The target is a SnoaL-like domain from Candidatus Nitrosocosmicus franklandus.

Target sequence: MARDYLSDNFSYVSPVNSFDNPESYLKYFERQYQIRGLTKLDFKKVFTEEKDVCILQEYDSQIMCFWIKVDDNEKINSIRAILDPRPFMQPK

Starting nanobody, numbered sequentially along the chain: QVQLVESGGGLVQPRGSLRLSCAASGFTSRILAMSWYRQAPGKEREMVSTIGNVLFPINYSDSVKGRFTISRDNAKNTVYLHMNSLKPEDTAVYYCNALTIRSFPWGQGTQVTVSS

Here is the predicted structure of the unmutated complex.
């Protein structure tokens, strides 16, 4: 289901991590959901132009920015995330 | 451009239930997530629930967790908000919203009134 939204050469880049394939990306984010639990998502601003989607969203008390590029088959081909990495990089 | 039509609002007694629907039409692009927001008179709009696939797991605001359930019928491009155990503070206009790869459309809203 979620895999169908991603191109085969999908990539993801953020200040915290990067993935060069859809399977690694989906495995990581499914695990993050399990660890962090349900979170509140609030889309503050969304901009679209041609094959680009830019999202400013509130996620669990943090503002994050996503730049999503779409391919000719309407699959997500890349995501670049801009966020404060400190909460994700600090060990217990 | 995706167009969104909400339905299912109405007057209901406390502890009652309602099901809201949001039908999406006018496809030119893929829908990444659909959300419900609400706005009570004199208050700011607040997020209620979102359903998506890739970046946007099912989630709920704290005020509705355990009482509301969001679901989707992909064959009909329709999202539902099942509202149970309704309270007077749930009284609001409920808006549907979609995140697509080309736009971020809103529905017109449907009124939910929970009488005391």
């Amino acid at each position: 289901m979620a895999r169908d939204y991603l191109s085969d050469n999908f990539s993801y880049v953020s200040p915290v991590n990067s993935f060069d394939n859809p399977e690694s990306y989906l495995k990581y984010f499914e695990r993050q959901y399990q660890i962090r639990g349900l979170t509140k998502l609030d889309f503050k601003k969304v901009f679209t132009e041609e094959k680009d989607v830019c999202i400013l969203q509130e996620y669990d008390s943090q503002i994050m920015c996503f730049w999503i590029k779409v391919d000719d088959n309407e699959k997500i081909n890349s995501i670049r995330a801009i966020l404060d990495p400190r909460p994700f990089m600090q060990p217990k | 451009q995706v167009q969104l039509v909400e339905s299912g609002g109405g007057l209901v007694q406390p502890r009652g239930s309602l099901r809201l629907s949001c039908a999406a039409s006018g496809f030119t692009s893929r829908i990444l997530a659909m959300s419900w927001y609400r706005q009570a008179p004199g208050k700011e709009r607040e997020m209620v629930s979102t359903i998506g696939n890739v970046l946007f797991p099912i989630n709920y605001s704290d005020s509705v967790k355990g009482r509301f359930t969001i679901s989707r019928d992909n064959a009909k491009n329709t999202v539902y908000l099942h509202m149970n155990s309704l309270k007077p503070e749930d009284t609001a206009v409920y808006y549907c919203n979609a995140l697509t790869i080309r736009s971020f459309p809103w529905g017109q809203g449907t009124q939910v009134t929970v009488s005391s």

Every structure and binding outcome here is predicted by computation, and none has been measured.

The first variant pairs P57F in CDR2 with S103G in CDR3. Pro57 rests against target Tyr33, while Ser103 only grazes target Thr48. It scores level with the starting design, which remains the current lead. Phe57 spreads across target Phe29, Glu30, Tyr33 and Leu38, but binder Asn59 loses its hydrogen bond to the target backbone, so gains and losses may cancel.

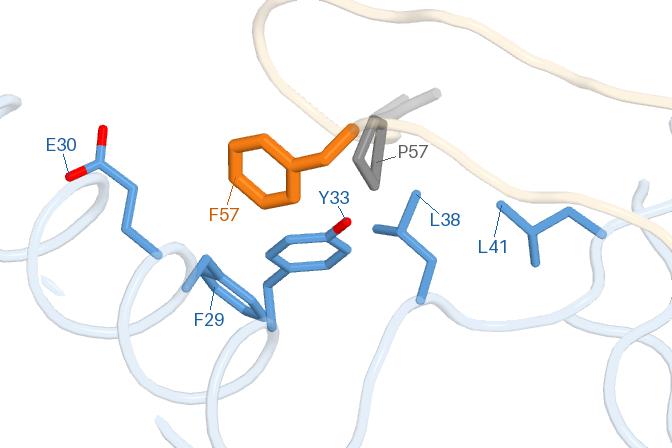
P57F beside target Phe29, Glu30, Tyr33 and Leu38, with the old side chain gray, the new one orange and target residues blue. Here and below, any dashes link polar atoms that lie close in one sampled model; only those that persist from model to model count as bonds in the text.

L99G and R102K both alter CDR3, where Leu99 lies against target Phe43, Val46 and Ile55, and the Arg102 backbone hydrogen-bonds to target Thr48. This variant scores far below the current lead, and no reliable complex is predicted. Lysine keeps the charge and could make the same backbone bond, so the likelier cause is glycine leaving a hydrophobic patch uncovered.

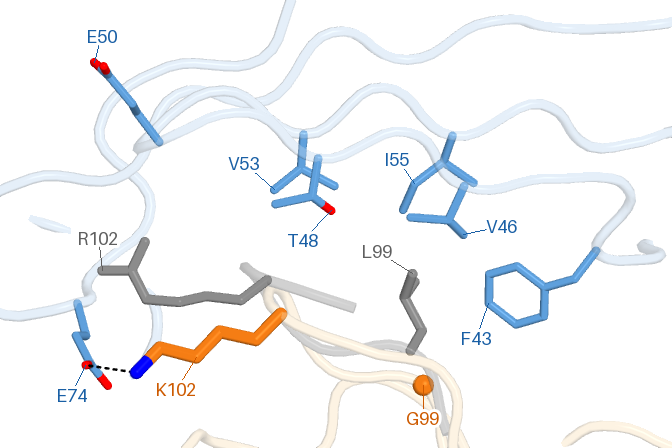
L99G and R102K with target Phe43, Val46, Thr48, Ile55 and Glu74.

Next come L55I in CDR2 and F104P in CDR3. Leu55 touches target Ile79, and Phe104 covers target Phe43 and Val46. The pair ranks lower. Although the new isoleucine adds target Phe29 and Ile68, Pro104 makes no lasting contact, and framework Tyr37 loses its hydrogen bonds to target Asp42 and the Phe43 backbone. Proline may unsettle this edge of the interface.

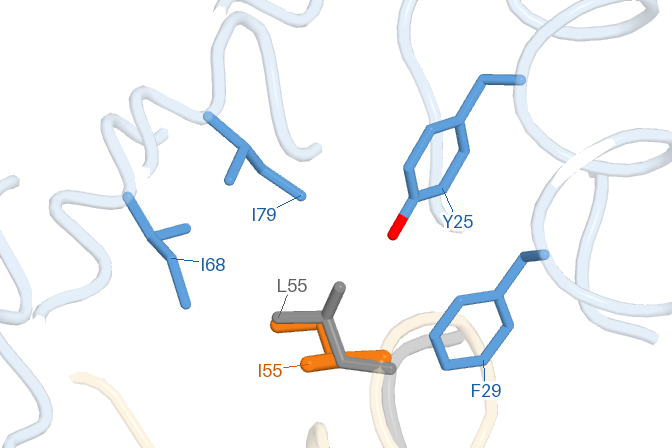
L55I among target Tyr25, Phe29, Ile68 and Ile79.

R30W replaces a CDR1 arginine that leans on target Tyr5 near the like-charged Lys75, and T50F replaces a CDR2 threonine touching target Phe43. The result scores below the current lead, with its placement on the target uncertain. Either ring could be too bulky, but there are no dependable contacts to tell us.

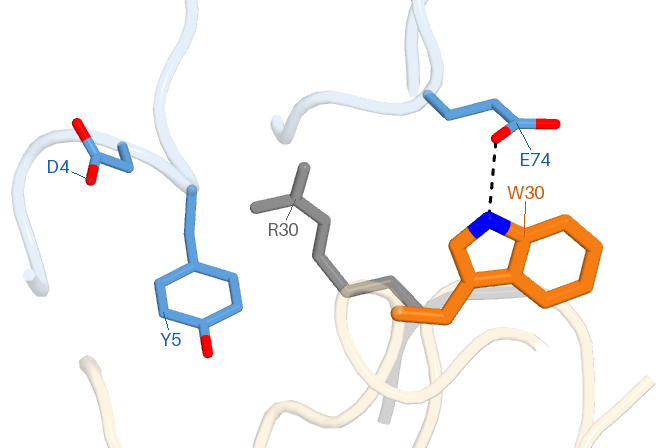
R30W near target Asp4, Tyr5 and Glu74.

In CDR3, I101S and R102Y change the isoleucine that meets target Val70 and Glu74 and the arginine whose backbone bonds to target Thr48. This variant ranks lower and has no trustworthy binding mode. Serine gives up hydrophobic surface and tyrosine removes a positive charge near target glutamates, and either might matter.

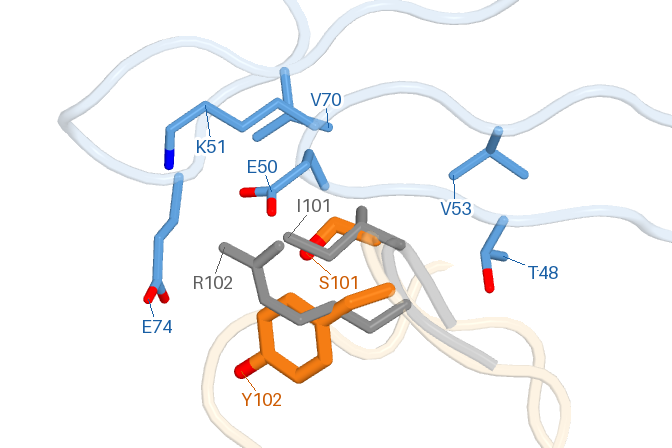
I101S and R102Y with target Thr48, Glu50, Val53, Val70 and Glu74.

L55K and F104E put charges in place of the leucine touching target Ile79 and the phenylalanine over target Phe43 and Val46. The variant falls far below the current lead, and the prediction cannot place it with confidence. Burying charge costs hydration, which plausibly penalizes a lysine amid hydrophobic residues or a short, acidic glutamate against Phe43.

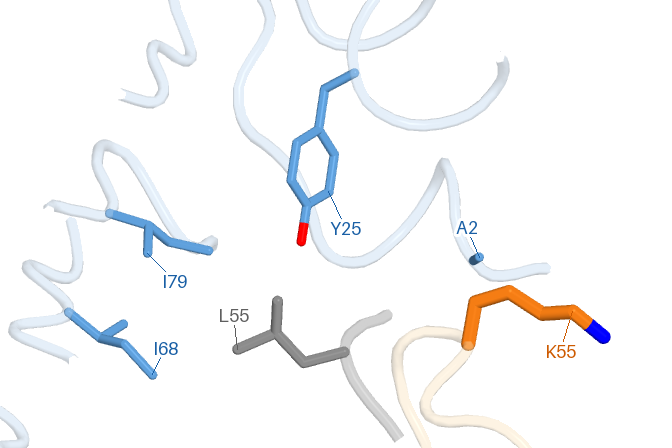
L55K near target Tyr25, Ile68 and Ile79, with the variant laid onto the earlier design's pose.

N53Y changes a CDR2 asparagine that touches and hydrogen-bonds to target Tyr5, while F104R changes the ring over target Phe43 and Val46. Together they score above the starting design and become the current lead. Tyr53 lies against Tyr5 without the hydrogen bond, and Arg104 keeps contact with Phe43. Binder Arg30 also leaves the vicinity of target Lys75 for a salt bridge with Glu74. A broader aromatic contact and better charge pairing could both contribute.

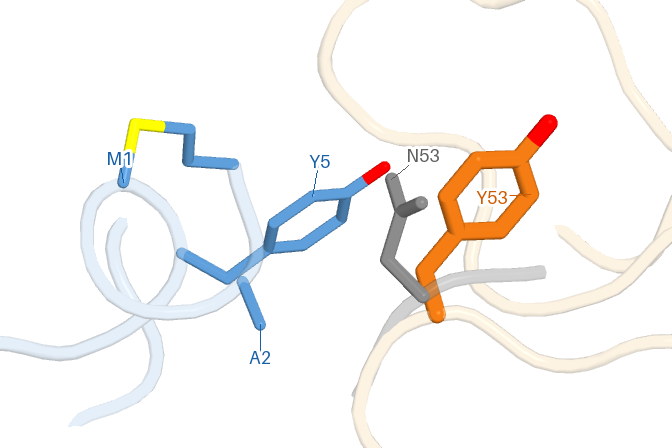
N53Y beside target Met1, Ala2 and Tyr5.

The following swaps are S103G and R104W. Ser103 has no stable contact, and Arg104 touches target Phe43. This variant ranks higher again and takes over as the current lead. Trp104 covers both Phe43 and Val46 of the target, Gly103 skims Thr48, and binder Arg30 moves its salt bridge to target Asp4. The broad indole probably suits this hydrophobic surface, though glycine may also help the loop settle.

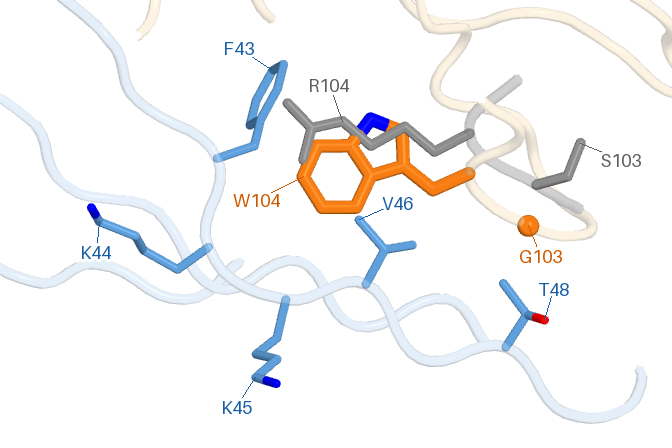
S103G and R104W along target Phe43, Lys44, Lys45, Val46 and Thr48.

L55V and P57R return to CDR2, where Leu55 now contacts target Phe66, Ile68 and Ile79, and Pro57 contacts target Phe29 and Tyr33. The combination scores below the current lead. Arg57 forms a salt bridge with target Glu30 but lets go of Phe29, Val55 shifts to target Tyr25, and binder Phe56 loses target Phe66. An exposed salt bridge may not repay the loosened hydrophobic packing.

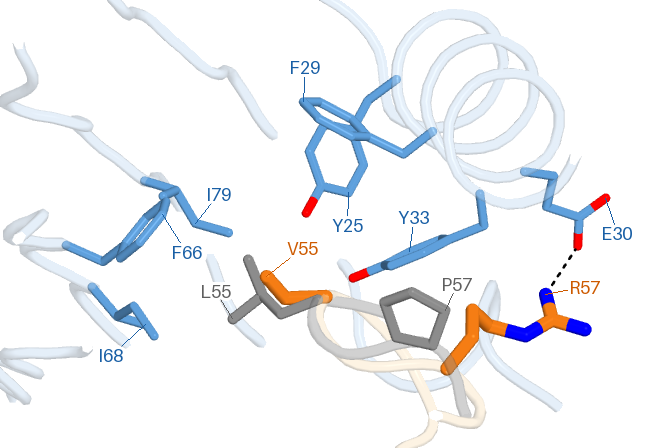
L55V and P57R with target Tyr25, Phe29, Glu30, Tyr33 and Phe66.

P57R is then paired with V54F. Val54 touches target Tyr5 and Leu6 and bonds through its backbone to target Tyr25, while Pro57 sits against target Phe29 and Tyr33. The ranking hardly moves, and the current lead stays. Phe54 adds target Ala2 and Ile76 but loses the backbone bond, and Arg57 retains only Tyr33. It looks like an even trade.

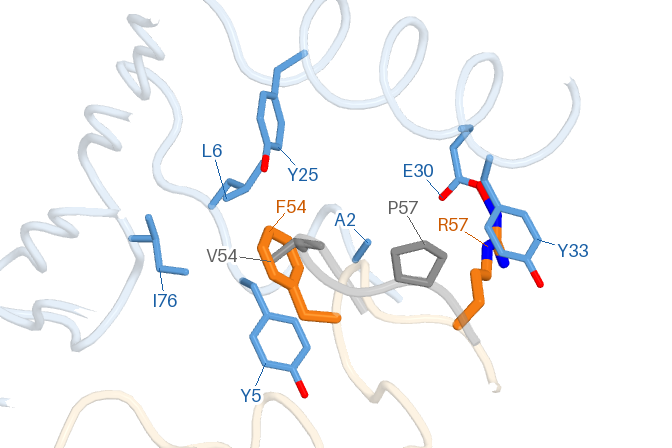
V54F and P57R with target Ala2, Tyr5, Leu6, Tyr25, Tyr33 and Ile76.

Another variant combines L55V with L99I. Leu55 lies among target Phe66, Ile68 and Ile79, and Leu99 against target Phe43, Val46 and Ile55. It scores above the current lead and replaces it. Val55 keeps only Phe66, Ile99 keeps the leucine's partners, and binder Trp104 extends to target Lys45. Since L55V ranked lower alongside P57R, its effect is hard to separate from its partner's. Isoleucine may fit the patch more snugly, but the contacts do not settle this.

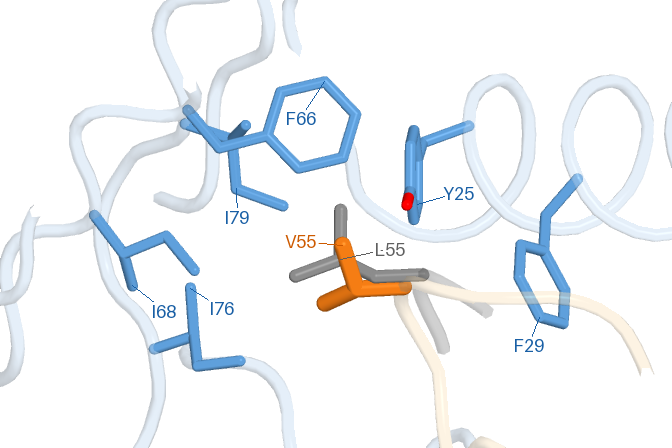
L55V among target Tyr25, Phe29, Phe66, Ile68 and Ile79.

T50M lengthens the threonine touching target Phe43, and I99V shortens the isoleucine against target Phe43, Val46 and Ile55. This ranks lower, even though Met50 adds target Leu41 and Val99 keeps the same neighbors. Valine may fill the space less completely, or methionine may crowd it.

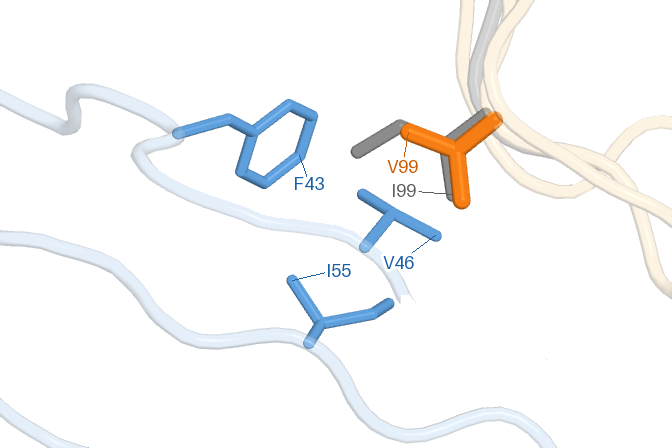
I99V facing target Phe43, Val46 and Ile55.

N59Q extends the CDR2 asparagine that touches target Leu41 and hydrogen-bonds to its backbone. With it comes I99R, at the isoleucine covering target Phe43, Val46 and Ile55. The variant ranks far lower, and no convincing complex emerges. Arginine on that hydrophobic patch is the likelier problem, echoing the variant with glycine there, although glutamine could also disturb the backbone bond.

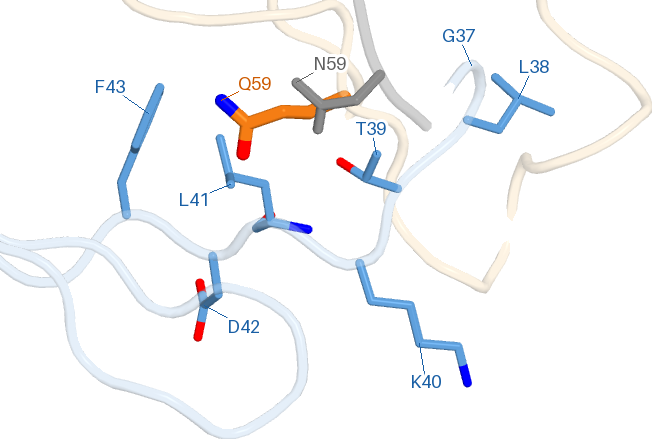
N59Q beside the target segment from Gly37 to Phe43.

A33L enlarges a CDR1 alanine with no consistent contact, and Y53F removes the hydroxyl from the ring against target Tyr5. The pair scores below the current lead. Phe53 still meets Tyr5 and Leu33 reaches target Phe43, but binder Tyr37 loses its hydrogen bonds to target Asp42 and the Phe43 backbone. The added bulk may displace the framework from that strand.

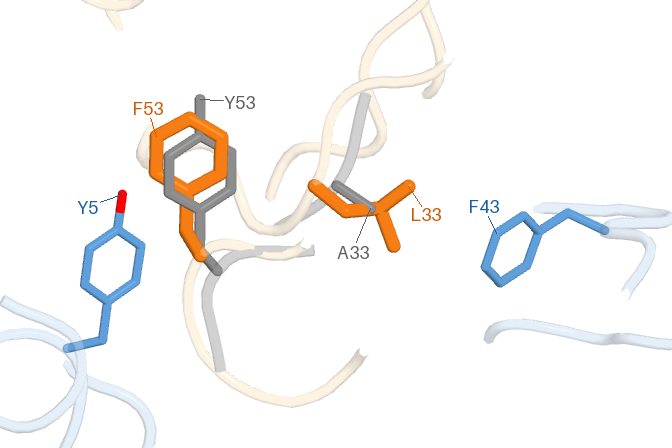
A33L and Y53F with target Tyr5 and Phe43.

L32G removes a CDR1 side chain that only brushes target Val53, Ile55, Ile68 and Ile76. R102K accompanies it, at an arginine with a backbone bond to target Thr48 and a salt bridge to Glu74. The variant ranks about even with the current lead, which is kept. Gly32 makes no steady contact and Lys102 merely grazes Thr48, while binder Ile31 picks up target Val53 and Ile76, perhaps compensating. This tolerance for lysine supports the suspicion that L99G caused the earlier steep drop.

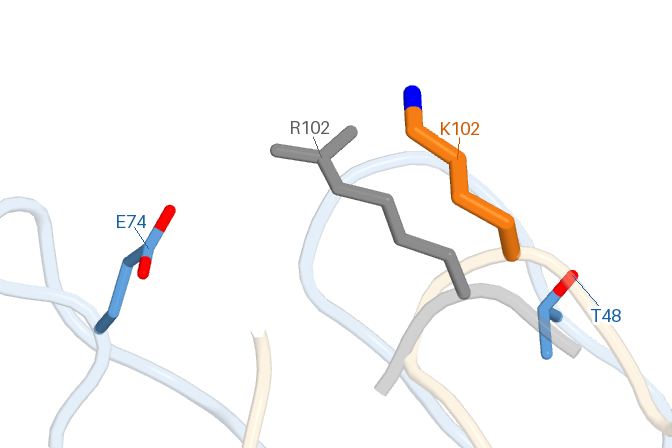
R102K near target Thr48 and Glu74.

I31V trims a CDR1 residue whose backbone bonds to target Tyr5, and G103M adds a side chain where glycine skims target Val46 and Thr48. Together they rank lower. Val31 preserves the bond and Met103 only brushes Thr48, so the contacts offer little explanation. Losing glycine's backbone freedom is one possibility.

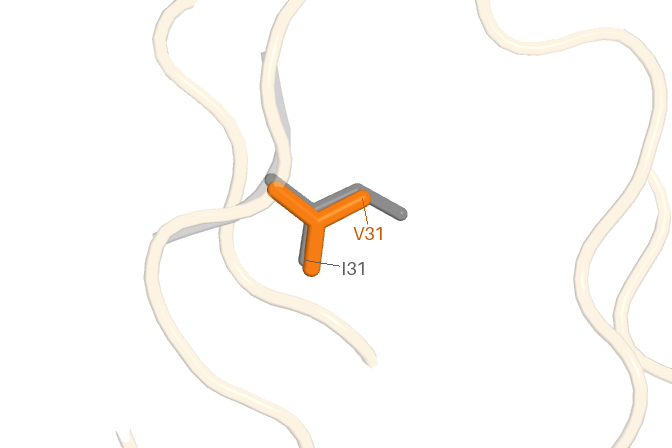
I31V, with no target residue close enough to be drawn.

G103M also appears with Y53V, changing that lightly touching glycine and the tyrosine against target Tyr5. This variant scores below the current lead. Val53 of the binder touches target Ala2 and Tyr5, but binder Arg30 and Ile31 lose their hydrogen bonds to target Glu74 and Tyr5, respectively. The tyrosine may help position CDR1, though methionine could share the blame.

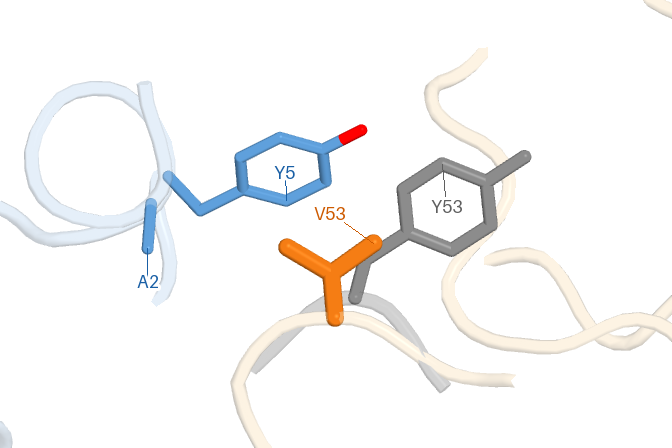
Y53V beside target Ala2 and Tyr5.

Y53F and N59D alter the tyrosine on target Tyr5 and the asparagine bonded to the target Leu41 backbone. The outcome is a lower rank. Phe53 holds its contact, and Asp59 bonds to the backbone of both Lys40 and Leu41 in the target, so the contacts do not explain the decline. The missing hydroxyl or the cost of partly burying a carboxylate might.

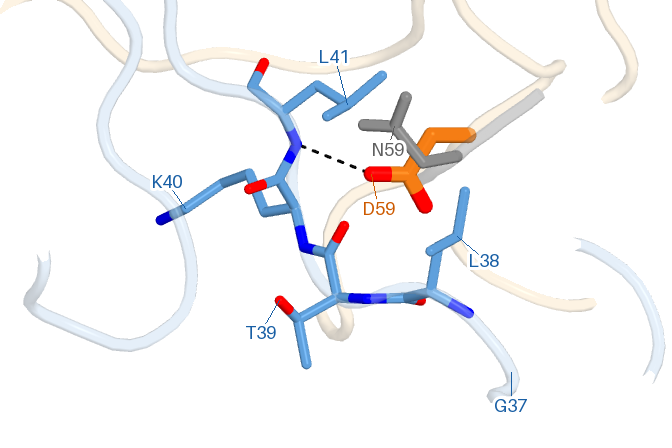
N59D beside target Leu38, Thr39, Lys40 and Leu41.

S35A changes a CDR1 serine just within reach of target Phe43, and I101V shortens the isoleucine against target Val53, Val70 and Glu74. The variant scores below the current lead. Ala35 now rests on Phe43, but Val101 no longer reaches Val70, and binder Met47 loses target Leu41. Thinner hydrophobic packing is a reasonable explanation.

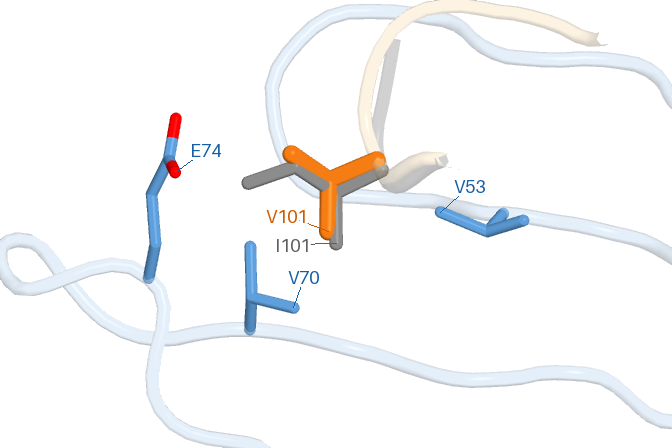
I101V with target Val53, Val70 and Glu74.

The best design overall is therefore the one made by L55V and L99I, which also carries N53Y, S103G and F104W relative to the start. It ranks far higher than the starting nanobody, and its interface is predicted with confidence.

Final sequence: QVQLVESGGGLVQPRGSLRLSCAASGFTSRILAMSWYRQAPGKEREMVSTIGYVVFPINYSDSVKGRFTISRDNAKNTVYLHMNSLKPEDTAVYYCNAITIRGWPWGQGTQVTVSS

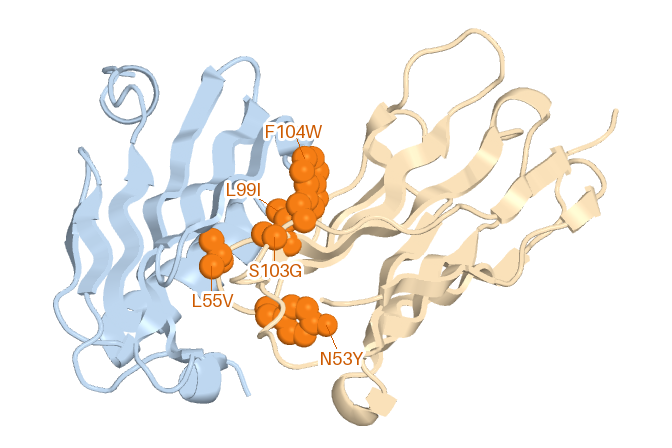
The whole final complex, with the target pale blue, the binder pale orange and side chains that differ from the start as orange spheres.

The predictions favor a binder that covers the target's hydrophobic strand surface around Phe43, Val46 and Ile55. In the binder, that means a full-sized aliphatic residue at 99, preferably isoleucine, and a large side chain at 104, with tryptophan in the best design and glycine just before it. Ile101 extends the cover to target Val53 and Val70. In CDR2, the untested Phe56 spans target Leu41, Phe43, Ile55, Gln57 and Phe66, with an aliphatic residue beside it at 55 and tyrosine at 53 against target Tyr5. Binder Tyr37 and Asn59 hydrogen-bond along the target strand from Leu41 to Phe43, and both variants that lose the Tyr37 bonds rank lower.

Binder positions 32, 54, 57 and 102 appear more forgiving. Because the swaps come in pairs, each warning is an inference, but the predictions disfavor glycine or charge at 99, lysine at 55, proline or glutamate at 104, smaller residues at 101, and extra bulk at 33, 50 or 103. Above all, they favor close-fitting hydrophobic side chains that leave the hydrogen bonds to the target strand intact.